User: The target is the bacterial bifunctional protein PyrR: MNDPLDASALLDQLTTGLTHWLTESHRPDPLMVGIHTGGAWVAEQLHTRLGFKEPLGRLDIAFYRDDFTRIGMHPLVRPSQLPFEIEGRHLVLVDDVLHTGRTIRAALNELFDYGRPASVALAVLIDRGGRELPIVADVIGTMLELPPEQHIKLSGPEPLALAYVKRGTGRENEH
The starting nanobody, numbered sequentially like the target, is: QVQLQESGGGLVQAGGSLRLSCAASGNIDDLVNMGWYRQAPGKEREFVAAINTDGFAFYADSVKGRFTISRDNAKNTVYLQMNSLKPEDTAVYYCASGLFQYWGQGTQVTVSS

Here is the predicted structure of the unmutated complex.
């Protein structure tokens, strides 16, 4: 088999893995938060499959990702959509592709502006490596090593599909 | 308070079939996912299968194609149809619900060669 980009199969593995992880970590009444855009699509699938009580939360971090000349010291100008209080709660943060960790750092910065959760777990559909920060996912769909010139893009929301994309074709929303 | 009661376990020859049932009672408003875990002697508990109220089912890789989970929402009962059983399937099977904070007592499944 030489088709490792089956989004449906990876969603199944992520669903099973997250179920097991939540069970073993003893984190009751978890909340789910997806990172726009691809992470929110993945989170929507997981949220429905696992039957979370609260509505899905969504983070928009595009402003932080587009500003390399600023050191990220400015507060978030565009509020995210969190339909719940996060103080003292257990959160599952969801993204589609984990690469450098910079997207996750931005998401955590924004999330903690809303309160102090008891914990934040990270679930991603693909871990492609190439970390620039000490960030690890607690649950993954799969680990995938890519040449530096390739990226993975998730399209959706229905159907979810994964494709390889060559470097230099435009801006990456995952930075 | 939620109570989960398993039934249907037993001894079966390899290649055979069993059907497990799990009935939920009590304060069931929070029971969206229901499913099954299993634990063999000396091993960690492992996920087997789960199903939500809309009928979406998902399975561990080790049982895909052999086990089928189903749900009767009117009876608050889930079923695990286990076909093509292998000695490796021998374990205590536990019903679980509520993002797996509620657990049954377990039912023994033994598959002899």
């Amino acid at each position: 088999m030489n088709d490792p980009l089956d989004a449906s199969a990876l969603l199944d593995q992520l669903t099973t893995g997250l179920t097991h992880w939540l069970t073993e970590s003893h984190r009751p009444d978890p909340l789910m938060v997806g990172i726009h855009t691809g992470g929110a699509w993945v989170a929507e699938q997981l949220h429905t499959r696992l039957g979370f009580k609260e509505p899905l939360g969504r983070l928009d971090i595009a402003f932080y990702r587009d500003d390399f000349t600023r050191i990220g010291m400015h507060p978030l100008v565009r509020p995210s959509q969190l339909p719940f209080e996060i103080e003292g709660r257990h959160l599952v943060l969801v993204d589609d592709v984990l690469h450098t960790g910079r997207t996750i750092r931005a998401a955590l910065n924004e999330l903690f502006d809303y309160g102090r959760p008891a914990s934040v777990a990270l679930a991603v559909l693909i871990d492609r490596g190439g970390r620039e920060l000490p960030i690890v996912a607690d649950v993954i769909g799969t680990m995938l090593e890519l040449p530096p010139e390739q990226h993975i893009k998730l399209s959706g929301p229905e159907p979810l599909a994964l494709a390889y994309v060559k470097r230099g074709t435009g801006r990456e929303n995952e930075h | 308070q939620v109570q989960l009661q398993e039934s249907g376990g037993g001894l079966v020859q390899a290649g055979g079939s069993l059907r497990l049932s799990c009935a939920a009672s009590g304060n069931i408003d929070d029971l969206v996912n229901m499913g099954w875990y299993r634990q063999a002697p000396g091993k960690e508990r492992e996920f087997v299968a789960a199903i939500n109220t809309d009928g979406f089912a998902f399975y561990a890789d080790s049982v895909k194609g052999r086990f089928t989970i189903s749900r009767d929402n009117a009876k608050n009962t889930v079923y695990l149809q286990m076909n093509s059983l292998k000695p490796e399937d021998t374990a205590v099977y536990y019903c679980a619900s509520g993002l797996f904070q509620y657990w049954g007592q377990g039912t023994q499944v033994t598959v002899s060669s």

Model: All structures and binding outcomes here are computed rather than measured.

User: Do N33L, L99I and F100L together improve binding?

Model: Yes, predicted binding improves, and this becomes the baseline. In CDR3, Ile99 trades the target's Leu50 for Leu22 and Phe52, keeping Pro30, while Leu100 keeps Thr23 but loses Thr19. In CDR1, Leu33 still meets target Leu50 but gives up Asn33's backbone hydrogen bonds. Better hydrophobic packing may compensate, though no substitution can be credited alone.

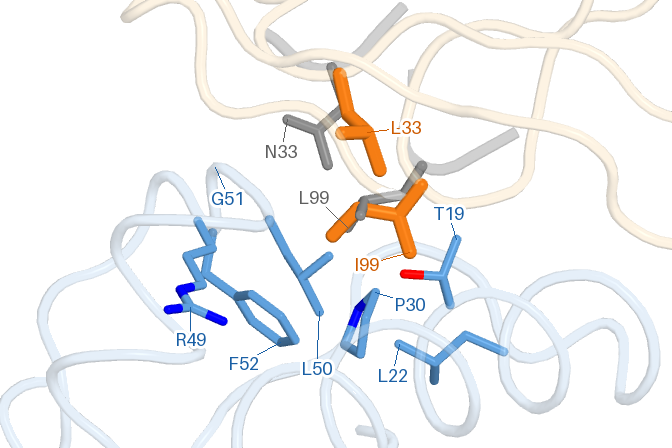
L99I and N33L near target Leu22, Pro30, Leu50 and Phe52, with old side chains gray, new ones orange and target residues blue. Each close-up shows one of several predicted models, with close polar atoms joined by dashes; only those that persist from model to model count as bonds in the text.

User: Where does the N52D, D54Y, F58E variant land relative to the baseline?

Model: Far below it, with no reliable pose predicted. In CDR2, Asn52 loses its modelled hydrogen bond to the target's Arg49 backbone, and charged glutamate may poorly replace Phe58 against target Thr15, Thr16 and Thr19.

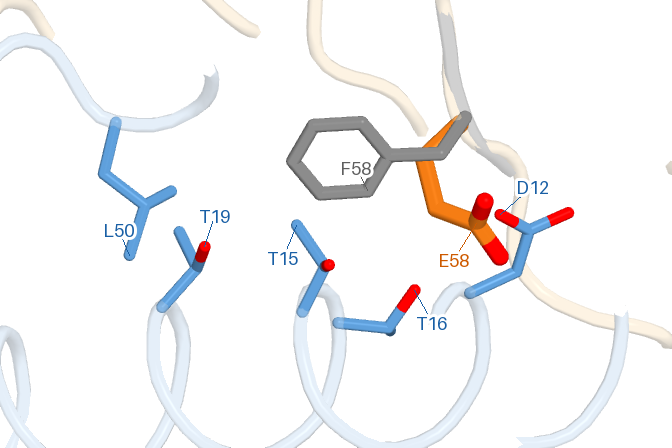
F58E overlaid on the baseline pose, near target Thr15, Thr16 and Thr19.

User: Which way does binding move with D54G, F56Y and I99W?

Model: Upward in the prediction, so all three carry forward. Tyr56 keeps its packing against target Arg49 and adds hydrogen bonds to Asp12 and Arg49. Trp99 extends Ile99's contacts to target Thr19 and Leu50 and hydrogen-bonds to Leu50's backbone, suggesting that a large ring suits this mostly nonpolar patch. Gly54 makes no lasting contact.

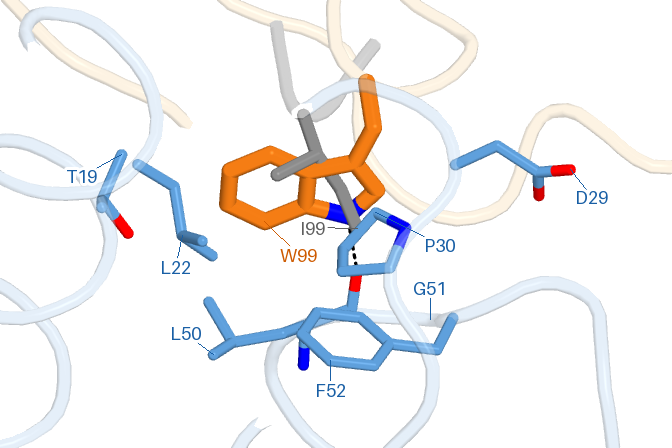
I99W among target Thr19, Leu22, Pro30, Leu50 and Phe52.

User: Do L33N, Y56D and L100I sacrifice binding strength?

Model: Yes, predicted strength falls sharply, and no dependable pose emerges. Aspartate replacing Tyr56 could repel target Asp12. The baseline's Leu33 on target Leu50 and Leu100 on Thr23, His26 and Pro28 also change, so the cause is unresolved.

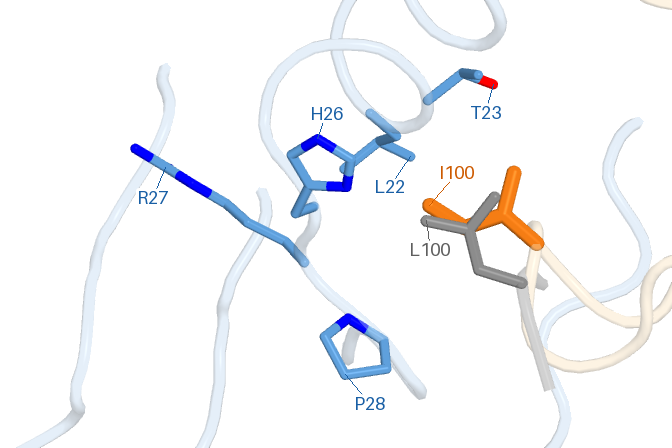
L100I beside target Thr23, His26 and Pro28.

User: Does the L33I, F58L, L100I variant bind less or more avidly?

Model: Much less avidly, by prediction, and its placement is uncertain. All three positions stay hydrophobic, so shape probably matters: leucine may not cover the target's threonines and Leu50 as Phe58 does.

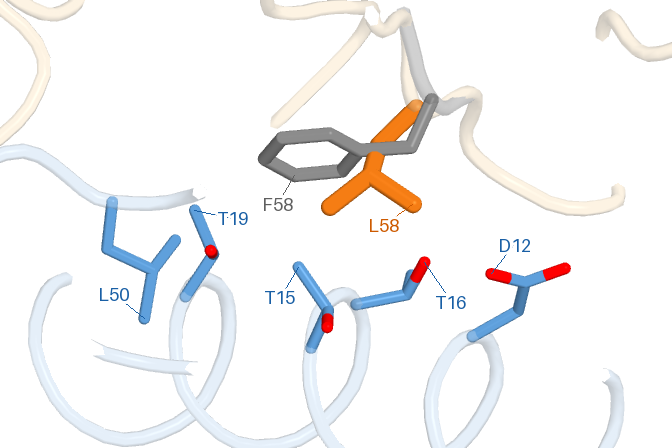
F58L overlaid on the baseline pose, near target Thr15, Thr16, Thr19 and Leu50.

User: Does the D30Y, F58S, Y59F variant bind more tightly than the baseline?

Model: No, it is modelled as far weaker, without a settled pose. The baseline's Asp30 and Tyr59 only graze target Lys53 and Thr16, making the loss of Phe58's broad ring the likeliest cause.

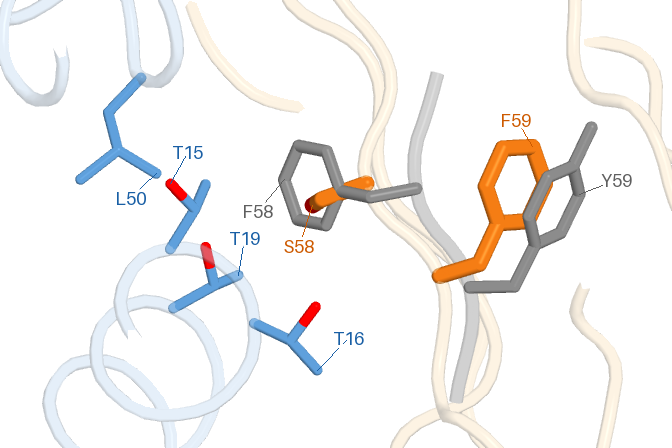
F58S and Y59F near target Thr15, Thr16, Thr19 and Leu50.

User: Do Y56I, F58Q and Y59H improve binding?

Model: No, predicted binding is far worse, with no trustworthy pose. Isoleucine cannot make Tyr56's hydrogen bonds to target Asp12 and Arg49, and Phe58's ring goes too. Either loss could matter.

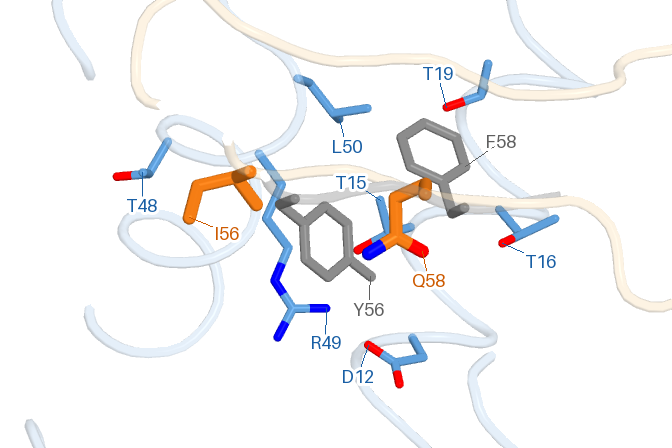
F58Q and Y56I near target Asp12, Thr15, Thr19 and Arg49.

User: Where does V32I, Y56R, L100D land?

Model: Far below the baseline in the prediction, with the binder's position unresolved. Arg56 might repel target Arg49, and Asp100 puts charge where leucine meets target Thr23, His26 and Pro28. Ile32 adds bulk where valine touches target Gly51.

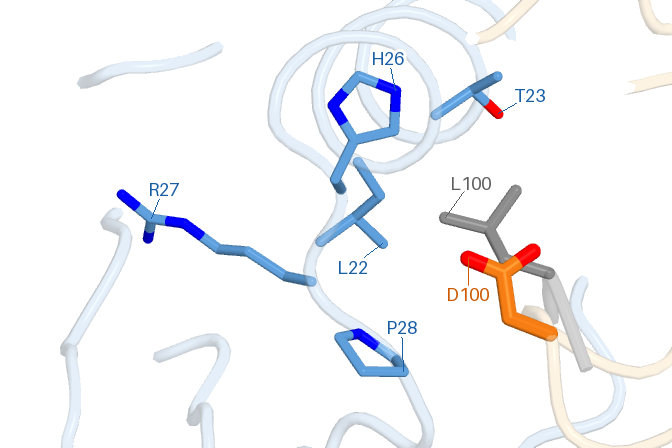
L100D beside target Thr23, His26 and Pro28.

User: Which way does I28D move binding?

Model: Sharply upward in the prediction, making it the new baseline. Neither side chain at this CDR1 position holds a target contact, so the effect seems indirect. Binder Phe47 gains target His20, binder Gln101 gains target Asp29, and binder Glu44 no longer sits near the like-charged target Glu24. However, binder Tyr37 loses its hydrogen bond to Thr23, and Phe58 leaves Thr16. These shifts do not clearly explain so large a gain.

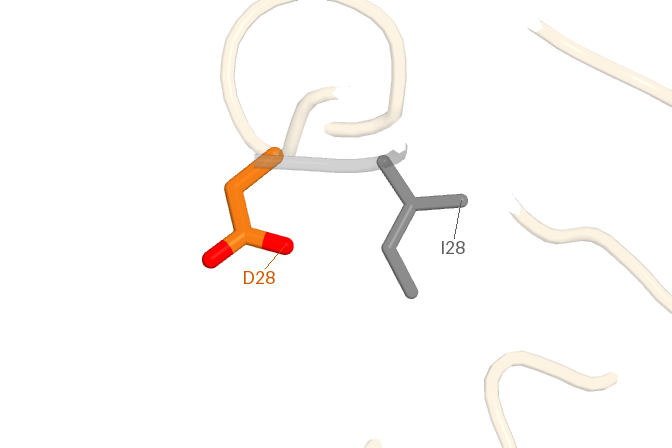
I28D with the old binder overlaid on the new pose and no target residue close enough to draw.

User: Do Y56K, Y59H and W99T sacrifice strength?

Model: Yes, a great deal is predicted to go, along with any clear pose. Threonine is probably too small for Trp99's patch, and Lys56 would bring positive charge toward target Arg49.

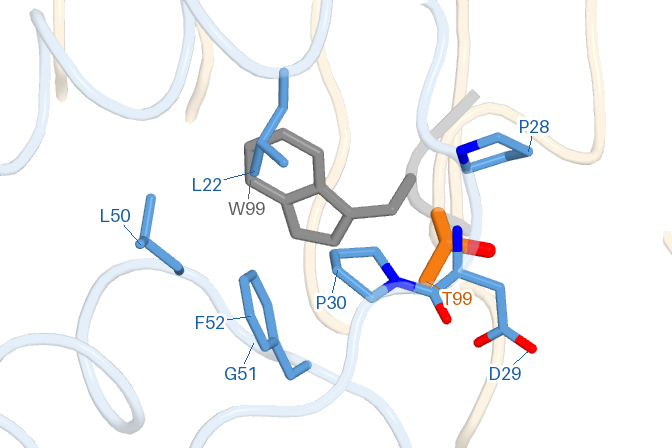
W99T overlaid on the baseline pose, near target Leu22, Pro30, Leu50 and Phe52.

User: Does W99M alone bind less or more avidly?

Model: Far less avidly, as modelled. Methionine touches target Pro30, Gly51 and Phe52 but loses Thr19, Leu22 and Leu50, plus the hydrogen bonds to the Asp29 and Leu50 backbones. Hydrophobicity alone seems insufficient here.

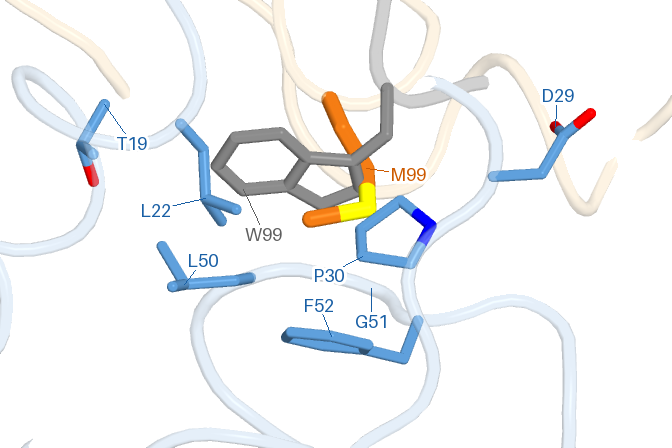
W99M among target Leu22, Pro30, Leu50 and Phe52.

User: Does D29I, L33F, Q101F bind more tightly?

Model: No, much less tightly by prediction. Replacing the binder's Asp29 removes its contact with target Lys53. Phe33 only brushes target Thr19 and Leu50, whereas leucine sits against Leu50, and Phe101 meets target Pro28 instead of Asp29. The added hydrophobic bulk apparently fits poorly.

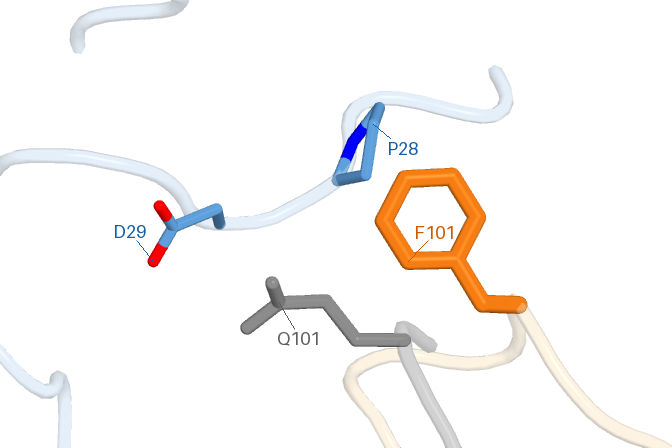
Q101F beside target Pro28 and Asp29.

User: Does W99Y improve binding?

Model: No, predicted binding is far worse. Tyrosine keeps target Leu22, Pro30, Leu50, Phe52 and the hydrogen bond to Leu50, but loses Thr19 and the backbone bond to target Asp29. The binder's Leu100 and Gln101 also leave target Pro28 and Asp29, suggesting that tryptophan helps position the whole loop.

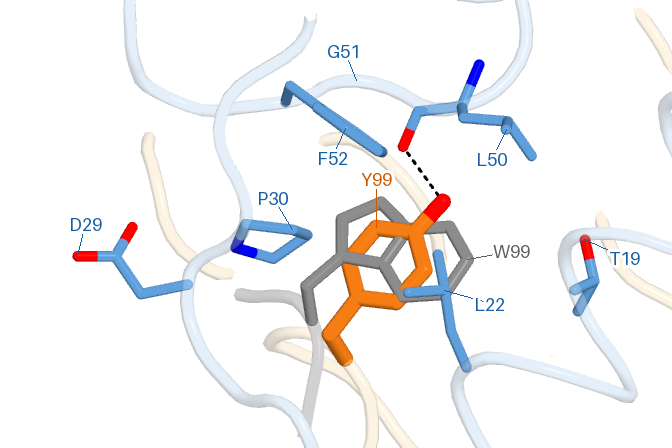
W99Y among target Thr19, Leu22, Pro30, Leu50 and Phe52.

User: Where does N52F, F58L, L100I land?

Model: Far below the baseline, with no convincing pose computed. Phenylalanine cannot reproduce Asn52's hydrogen bonds to the target's Thr48 and Arg49 backbone. Binder Phe58 and Leu100 change too, so the blame cannot be assigned.

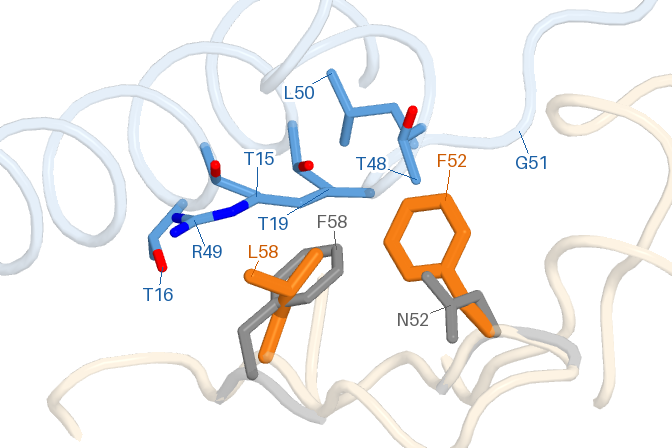
F58L and N52F overlaid on the baseline pose, near target Thr15, Thr19, Thr48 and Arg49.

User: Which way does Y59N move binding?

Model: Predicted binding is about the same, and the baseline stays. Both side chains only skim target Thr16, so this ring probably contributes little.

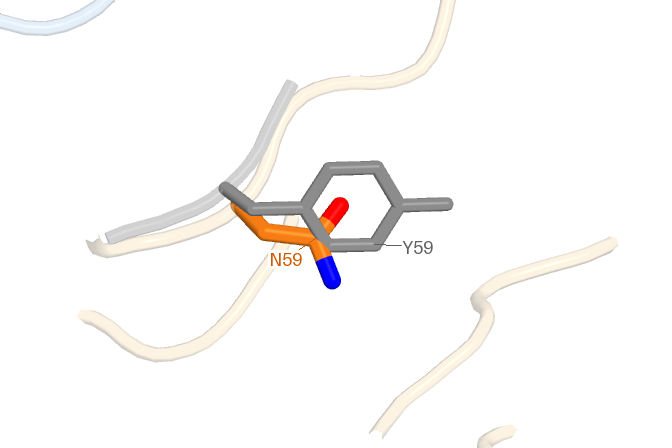
Y59N, with no target residue close enough to draw.

User: Do L33F, W99F and L100F sacrifice strength?

Model: Yes, the predicted loss is large and the pose uncertain. Phe99 lacks tryptophan's breadth and hydrogen-bond donor, while rings replacing Leu33 and Leu100 may fit poorly against target Leu50 and Pro28.

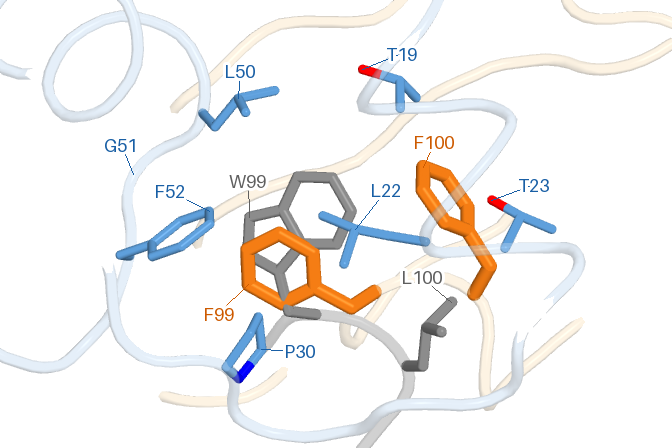
W99F and L100F near target Thr23, Pro30, Leu50 and Phe52.

User: Does Y56F, W99L, Q101R bind less or more avidly?

Model: Much less avidly, by prediction. Phe56 touches target Asp12, Thr15 and Arg49 without tyrosine's hydrogen bonds. Leu99 loses target Thr19, Leu22 and Trp99's hydrogen bonds. Arg101 gains a salt bridge to target Asp29 but nears the like-charged Lys53, whose salt bridge with binder Asp30 disappears. The losses appear to dominate.

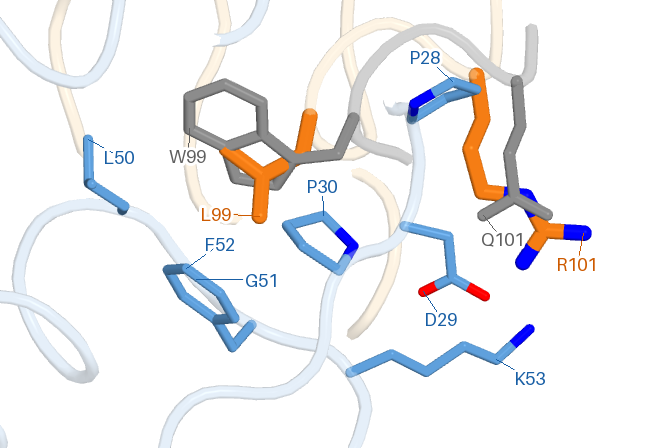
W99L and Q101R near target Asp29, Pro30, Leu50 and Lys53.

User: Which design is best overall, and what does this target want?

Model: The best carries I28D, N33L, D54G, F56Y, L99W and F100L, and is predicted to bind far better than the start: QVQLQESGGGLVQAGGSLRLSCAASGNDDDLVLMGWYRQAPGKEREFVAAINTGGYAFYADSVKGRFTISRDNAKNTVYLQMNSLKPEDTAVYYCASGWLQYWGQGTQVTVSS

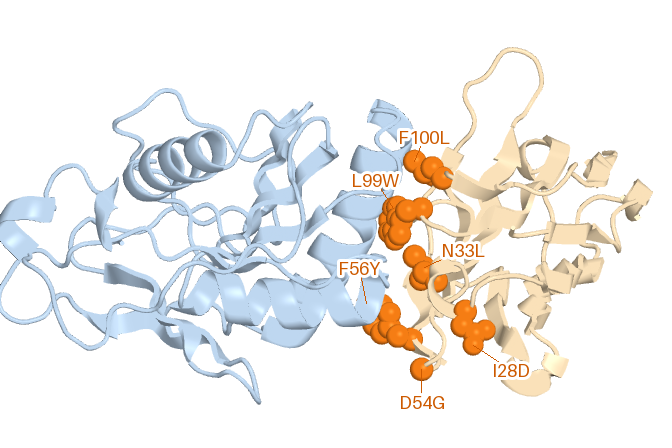
The final complex, with the target pale blue, the binder pale orange and side chains that differ from the start as orange spheres.

Most clearly, the predictions favor tryptophan at binder position 99, spanning target Thr19, Leu22, Pro30, Leu50 and Phe52 and hydrogen-bonding to the backbone. Methionine and tyrosine each fall well short. They also favor Asp28 over isoleucine, though it makes no steady contact.

Evidence from combined substitutions is less direct. It supports Phe58 against the target's threonines and Leu50, Tyr56 bonding to Asp12 and Arg49, Asn52 bonding to the Thr48 and Arg49 backbone, and leucines at 33 and 100 against Leu50 and Pro28. The binder's Asp29 and Asp30 complement target Lys53, while position 59 tolerates asparagine.

The predictions argue against shrinking Trp99, removing Phe58's ring, or placing charge at binder positions 56, 58 or 100.